The target was a bacterial DUF503 domain-containing protein: MIIGLRTVELFIPHAQSLKEKRQVLRRIKDRVKSKLNVSYSEIDHQDKWQRSCLGFVTIANRRVDIDRRLDSIIRIIEADDRVVVVEMEQEYL

The starting nanobody, numbered sequentially along its chain, was: QVQLVESGGGLVQPGRSLRLSCAASGYTDSIFRMAWYRQAPGKQRELVASIFRQGVTYYADSVKGRFTISRDNGKNTVYLQMNSLKPEDTAVYYCNVEFGDYWGQGTQVTVSS

Predicted complex (target, then binder):
């Protein structure tokens, strides 16, 4: 049993309010939830309009399965032209 | 206390180049984001380019391919290389750090034939 954690720092260049940021993040979270078995949350910068840190966690028996699943999340995020991935980290627990 | 000093503006002909500089002081930690904004008369201030501490960059569509943002890691200084300038680039250019509320006086760029 392996737990995978991916943290993703985002820049949201066009957000002019927390409401606009939340709309962008909600679309990303809904798309991830609909396609992947992961738990997720905004783990930092909740009060910033144009910055966010999202955390995604999942469990599997092999690292390759963790990596495939977490890489799919990055592809979903990168397909959204309203955000820019500026940093990311991955850990196994 | 944060201080931002922009320089390098001027009057140039269309198609020419300018390089803007901004020195940031009053920071003790690695600066997460440095950015350039511009404001033309009667318009809202708009983001031109951002650079993050890991080197990731962002450009407004109107300047992609013509402008290059860079930073000097040792001096907390951000630069904007502006090539192929157009009259539409005429504005006061401001630098900004970490989405802060402080704005200096800016530097005027005028592109006119």
């Amino acid at each position: 049993m392996i737990i995978g954690l991916r943290t993703v720092e985002l820049f949201i260049p066009h957000a002019q309010s927390l409401k606009e940021k939340r709309q962008v993040l909600r679309r990303i979270k809904d798309r991830v939830k609909s396609k992947l078995n992961v738990s997720y949350s905004e783990i930092d910068h909740q009060d910033k309009w144009q910055r966010s840190c999202l955390g995604f966690v999942t469990i599997a028996n092999r690292r390759v399965d963790i990596d495939r699943r977490l890489d799919s999340i990055i592809r979903i995020i990168e397909a959204d032209d309203r955000v820019v991935v500026v940093e990311m980290e991955q850990e196994y627990l | 206390q944060v201080q931002l000093v922009e320089s390098g503006g001027g009057l140039v002909q269309p198609g020419r180049s300018l390089r803007l500089s901004c020195a940031a002081s009053g920071y003790t930690d690695s600066i997460f984001r440095m950015a350039w904004y511009r404001q033309a008369p009667g318009k809202q201030r708009e983001l031109v380019a951002s650079i993050f501490r890991q080197g990731v960059t962002y450009y407004a569509d109107s300047v992609k391919g013509r402008f290059t943002i860079s930073r000097d890691n040792g001096k907390n200084t951000v630069y904007l290389q502006m090539n192929s300038l157009k009259p539409e680039d005429t504005a006061v250019y401001y630098c900004n750090v970490e989405f802060g509320d402080y704005w200096g006086q800016g530097t005027q760029v005028t592109v006119s034939s």

All structures and binding outcomes described here were predicted by computation, and none came from an experiment.

The first variant combined S50W, Y58I and F99W and was predicted to bind far worse than the starting design, which remained the template. In CDR2, Ser50 had grazed the target's Phe11, while Tyr58 had packed against Phe11 and Pro13 and hydrogen-bonded to His14. Phe99, in CDR3, had rested on the target's Phe11 and Gln50. The variant had no reliable docking arrangement, so the damage could not be assigned to any one swap.

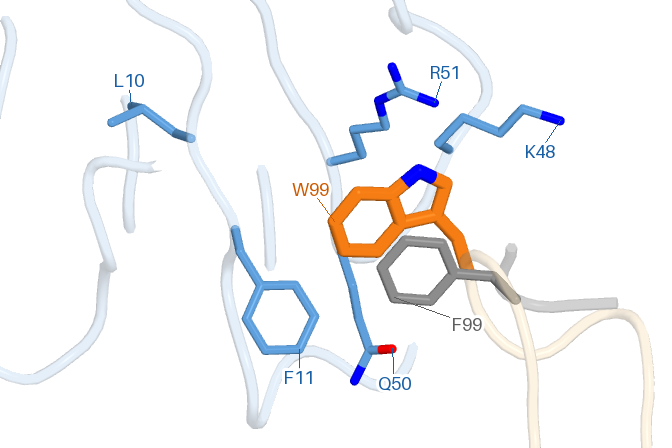
F99W near the target's Phe11, Gln50 and Arg51, with the old side chain gray, the new one orange and target residues blue. Each close-up shows one of several predicted models, with close polar atoms joined by dashes; some don't hold up in repeat predictions, and the text doesn't count them.

T28E, D29G and F99L together scored above the starting design and became the template. Neither CDR1 position, 28 or 29, held a steady target contact before or after. Leu99 kept the packing on the target's Phe11 and Gln50 and added Arg51. Elsewhere, the binder's Arg33 settled against Phe11, and its Gln54 lost a hydrogen bond to the target's Glu87. Leucine may have fitted better than a rigid ring, but its contribution was never isolated.

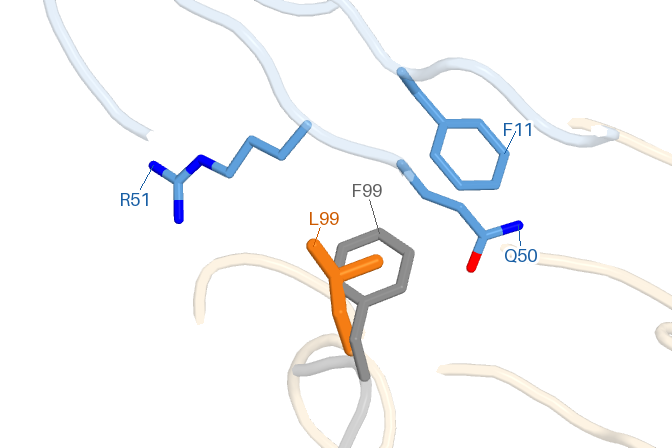
F99L with the target's Phe11, Gln50 and Arg51.

Y58E was strongly disfavored by the calculation, and the template stood. Tyrosine had offered a broad ring to the target's Phe11 and Pro13 along with a hydrogen bond to His14. With glutamate, no convincing complex formed, plausibly because a charged side chain could not replace that nonpolar surface.

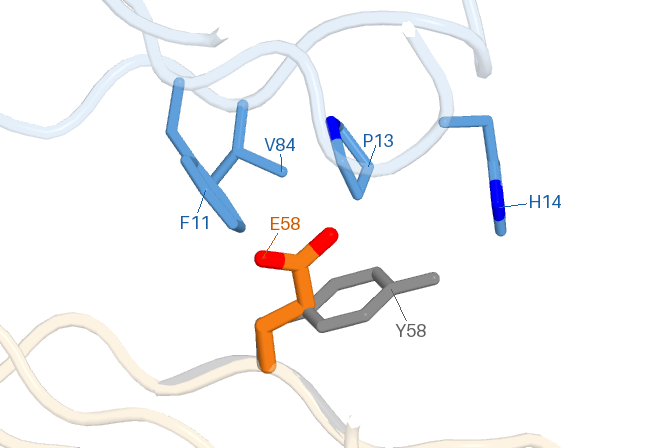
Y58E, laid onto the earlier design's pose, with the target's Phe11, Pro13, His14 and Val84.

Next, E98Q in CDR3 was predicted to weaken binding greatly and was dropped. Glu98 had only brushed the target's Arg51, so the contacts did little to explain why the binding mode became uncertain. Glutamine is similar in size but neutral, which suggested that a negative charge near that arginine mattered.

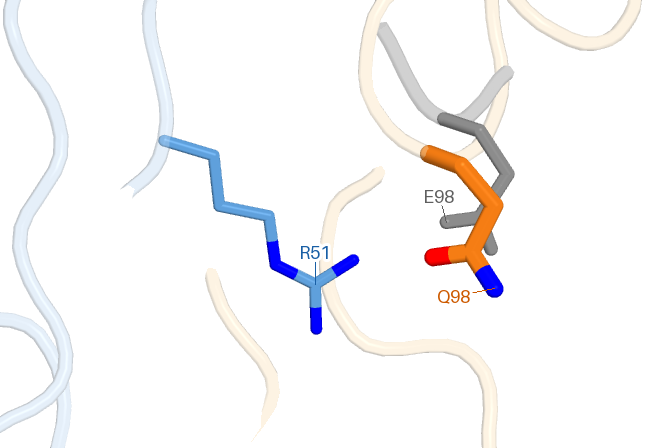
E98Q with the target's Arg51.

L99V scored below the template and was set aside. Where leucine had packed against the target's Phe11, Gln50 and Arg51, valine merely grazed the latter two, and the binder's Tyr58 also lost its packing on Phe11. Valine is nonpolar too, but it was probably too short to span the gap.

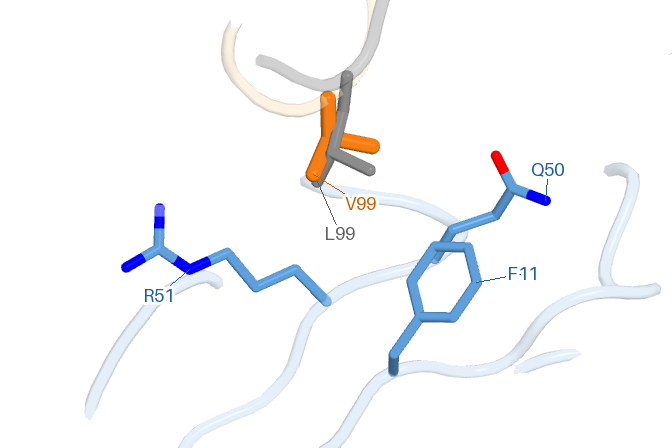
L99V with the target's Phe11, Gln50 and Arg51.

With Y58P, the nanobody was predicted to bind much worse, so tyrosine stayed. The variant could not be placed on the target with confidence. Proline could presumably neither cover the target's Phe11 and Pro13 nor hydrogen-bond to His14, and it may also have strained the binder's backbone.

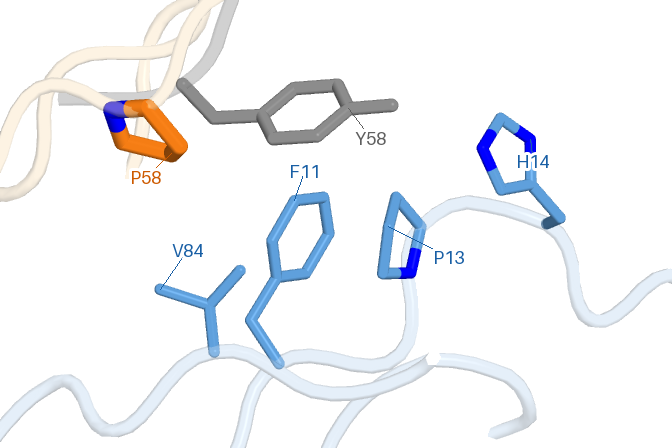
Y58P with the target's Phe11, Pro13, His14 and Val84.

The CDR2 swap F52I was predicted to be very harmful and was not kept. Phe52 had lain against the target's Phe11 and Val86, nonpolar residues on two different strands. Isoleucine left no dependable pose, suggesting that hydrophobicity alone was not enough to bridge them.

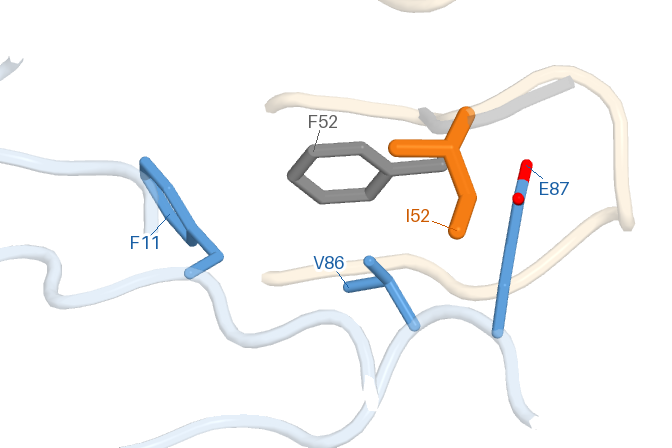
F52I, laid onto the earlier design's pose, with the target's Phe11, Val86 and Glu87.

Q54R, also in CDR2, was predicted to strengthen binding and was carried forward. Gln54 had simply packed against the target's Glu87. Arginine preserved that contact and formed salt bridges to Glu87 and Glu89. These glutamates sit two apart on one strand and so point to the same side, where a long, positively charged side chain was likely a natural partner.

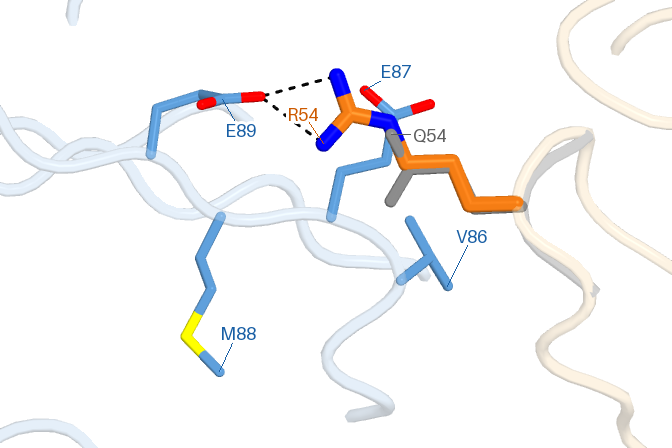
Q54R with the target's strand from Val86 to Glu89.

F52L scored far below the new template and was discarded. The packing of Phe52 on the target's Phe11 and Val86 again gave way to an uncertain complex. Leucine branches differently from isoleucine yet met the same fate, pointing to a need for the flat aromatic ring.

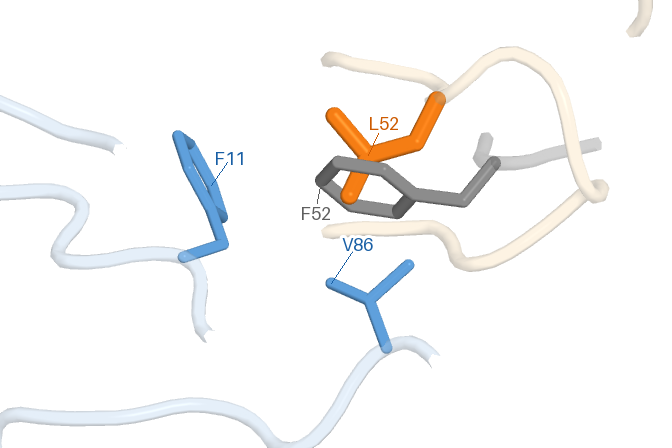
F52L with the target's Phe11 and Val86.

A variant carrying F32Y, R54S and E98I was heavily disfavored, leaving the template unchanged. Phe32, in CDR1, had packed on the target's Arg51 and Val86, Arg54 had paired with Glu87 and Glu89, and Glu98 had lightly touched Arg51. No trustworthy pose remained. Removing both charges was a plausible cause, but the effect of the added hydroxyl at 32 could not be separated out.

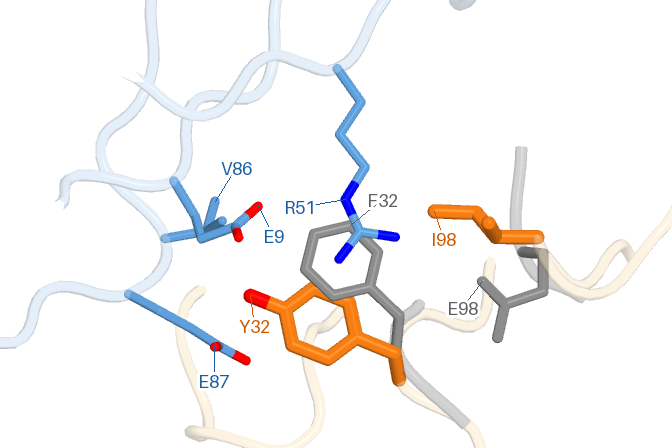
F32Y and E98I, laid onto the earlier design's pose, with the target's Glu9, Arg51, Val86 and Glu87.

L99S was predicted to bind worse, and leucine was retained. Serine made no lasting contact where leucine had met the target's Phe11, Gln50 and Arg51. The binder's Phe32 gained packing on Glu87, and its Arg53 was no longer close to the like-charged Arg51, but these shifts apparently did not compensate. As with valine, a short side chain seemed to leave the site underfilled.

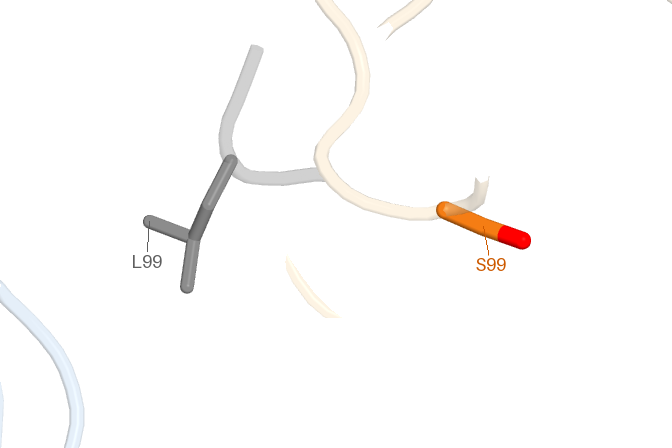
L99S, with the old binder laid onto the new pose and no target residue close enough to be drawn.

The combination of R33L, F52W and L99E scored far below the template and went no further. Arg33 in CDR1, Phe52 and Leu99 had all leaned on the target's Phe11, and changing them together left the docking unresolved. Extra bulk at 52, a charge at 99 or the shorter side chain at 33 could each have been responsible.

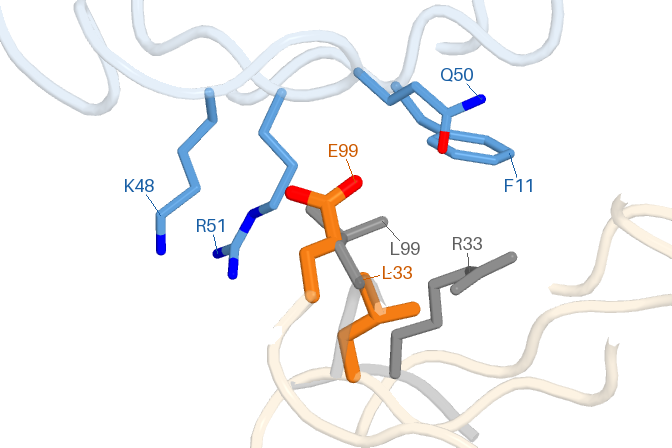
L99E and R33L with the target's Phe11, Lys48, Gln50 and Arg51.

Together, F32T, F52L and Y58W were predicted to weaken binding sharply and were rejected. Phe32 and Phe52 had flanked the target's Val86, while Tyr58 by now packed on Val84 in addition to its contacts with Phe11, Pro13 and His14. The variant found no credible pose. Since F52L had done that alone, the result said little about the other two swaps.

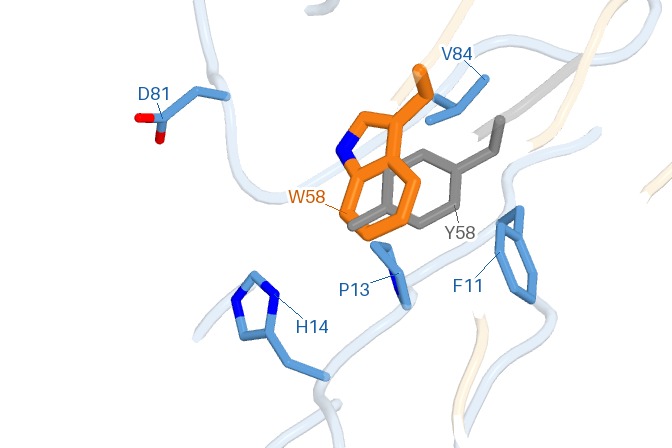
Y58W with the target's Phe11, Pro13, His14, Asp81 and Val84.

S50N, Y58W and L99K were disfavored as a set, and the template was kept. Asn50 grazed the target's Phe11 much as serine had. Trp58 still packed on Phe11 and Pro13 but lost Val84 and the hydrogen bond to His14, while Lys99 held none of leucine's contacts. The binder's Arg33 left Phe11 and approached the target's Arg51, its Arg53 moved away from that residue, and its Phe32 gained Glu9 and Glu87. A large ring at 58 was thus compatible with docking, though the predicted loss could not be pinned on one swap.

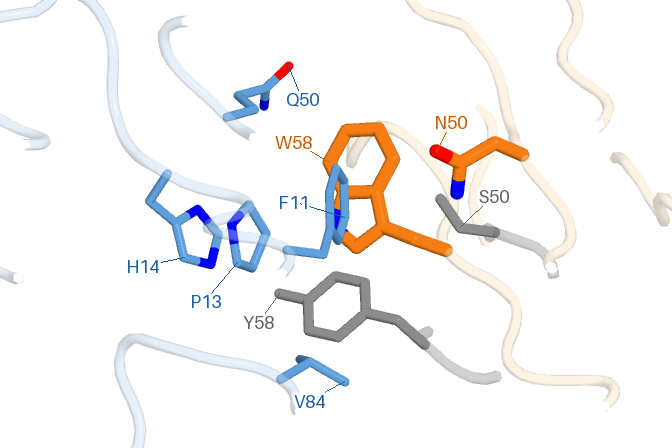
Y58W and S50N with the target's Phe11, Pro13, His14, Gln50 and Val84.

F32W was favored by the calculation and became the template. Tryptophan packed against the same target residues as phenylalanine, Arg51 and Val86, and the larger ring probably covered them more fully. The binder's Glu98 now also formed a salt bridge with Arg51, consistent with the earlier sensitivity to removing its charge.

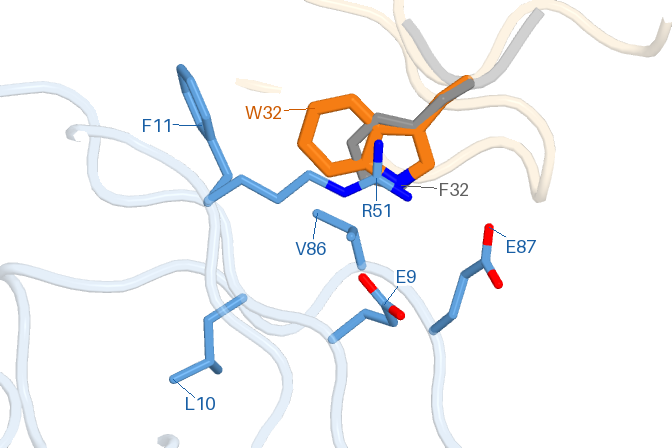
F32W with nearby target residues, including Phe11, Arg51, Val86 and Glu87.

R33K, F52L and R53L in combination were predicted to bind far worse and were not adopted. Arg33 and Phe52 had packed on the target's Phe11, with Phe52 also on Val86. Arg53, in CDR2, had packed against Glu87 and formed a salt bridge with it, despite lying near the positive Arg51. The complex became indeterminate, which F52L alone could explain, so neither arginine was tested cleanly.

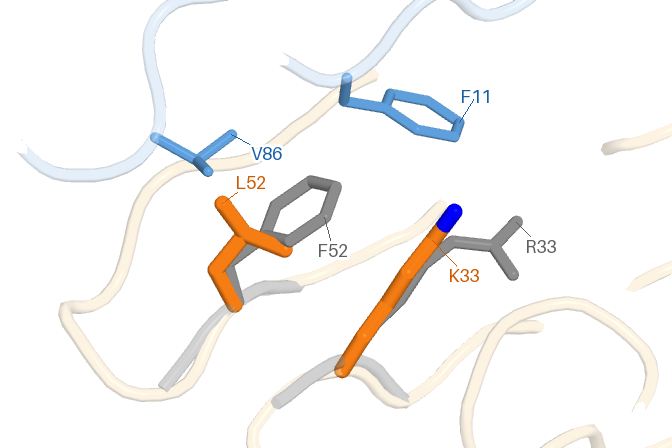
F52L and R33K, laid onto the earlier design's pose, with the target's Phe11 and Val86.

The best design overall carried T28E, D29G, F32W, Q54R and F99L. It was predicted to bind far better than the start, through a confidently modelled interface.

Its sequence was: QVQLVESGGGLVQPGRSLRLSCAASGYEGSIWRMAWYRQAPGKQRELVASIFRRGVTYYADSVKGRFTISRDNGKNTVYLQMNSLKPEDTAVYYCNVELGDYWGQGTQVTVSS

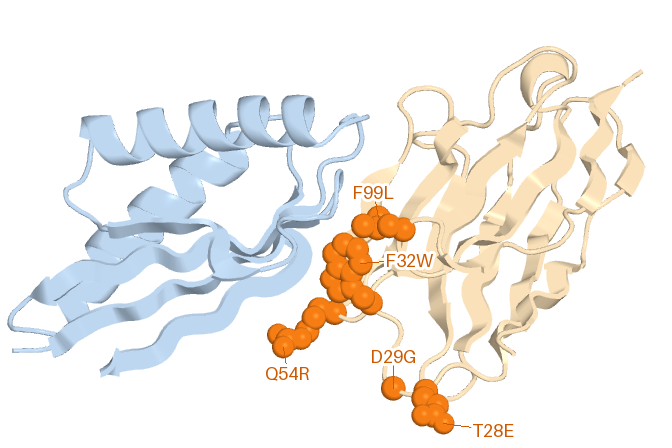
The whole final complex, with the target pale blue, the binder pale orange and side chains that differ from the start as orange spheres.

The predictions favored a binder that enclosed the target's Phe11 and covered the nearby Val86. Arg33, framework Leu47, Phe52, Tyr58 and Leu99 of the binder surrounded Phe11, while Trp32, Phe52 and Val56 lay on Val86. The preferred side chains were phenylalanine at 52, a large aromatic at 32, tyrosine at 58 to combine packing with a hydrogen bond to the target's His14, and a nonpolar residue of leucine's reach at 99.

Around that core, the calculation favored complementary charges: the binder's Arg53 and Arg54 faced the target's Glu87 and Glu89, and its Glu98 faced Arg51. The changes to avoid, on these predictions, were aliphatic replacements at 52, loss of the aromatic ring at 58, short side chains at 99 and removal of the negative charge at 98.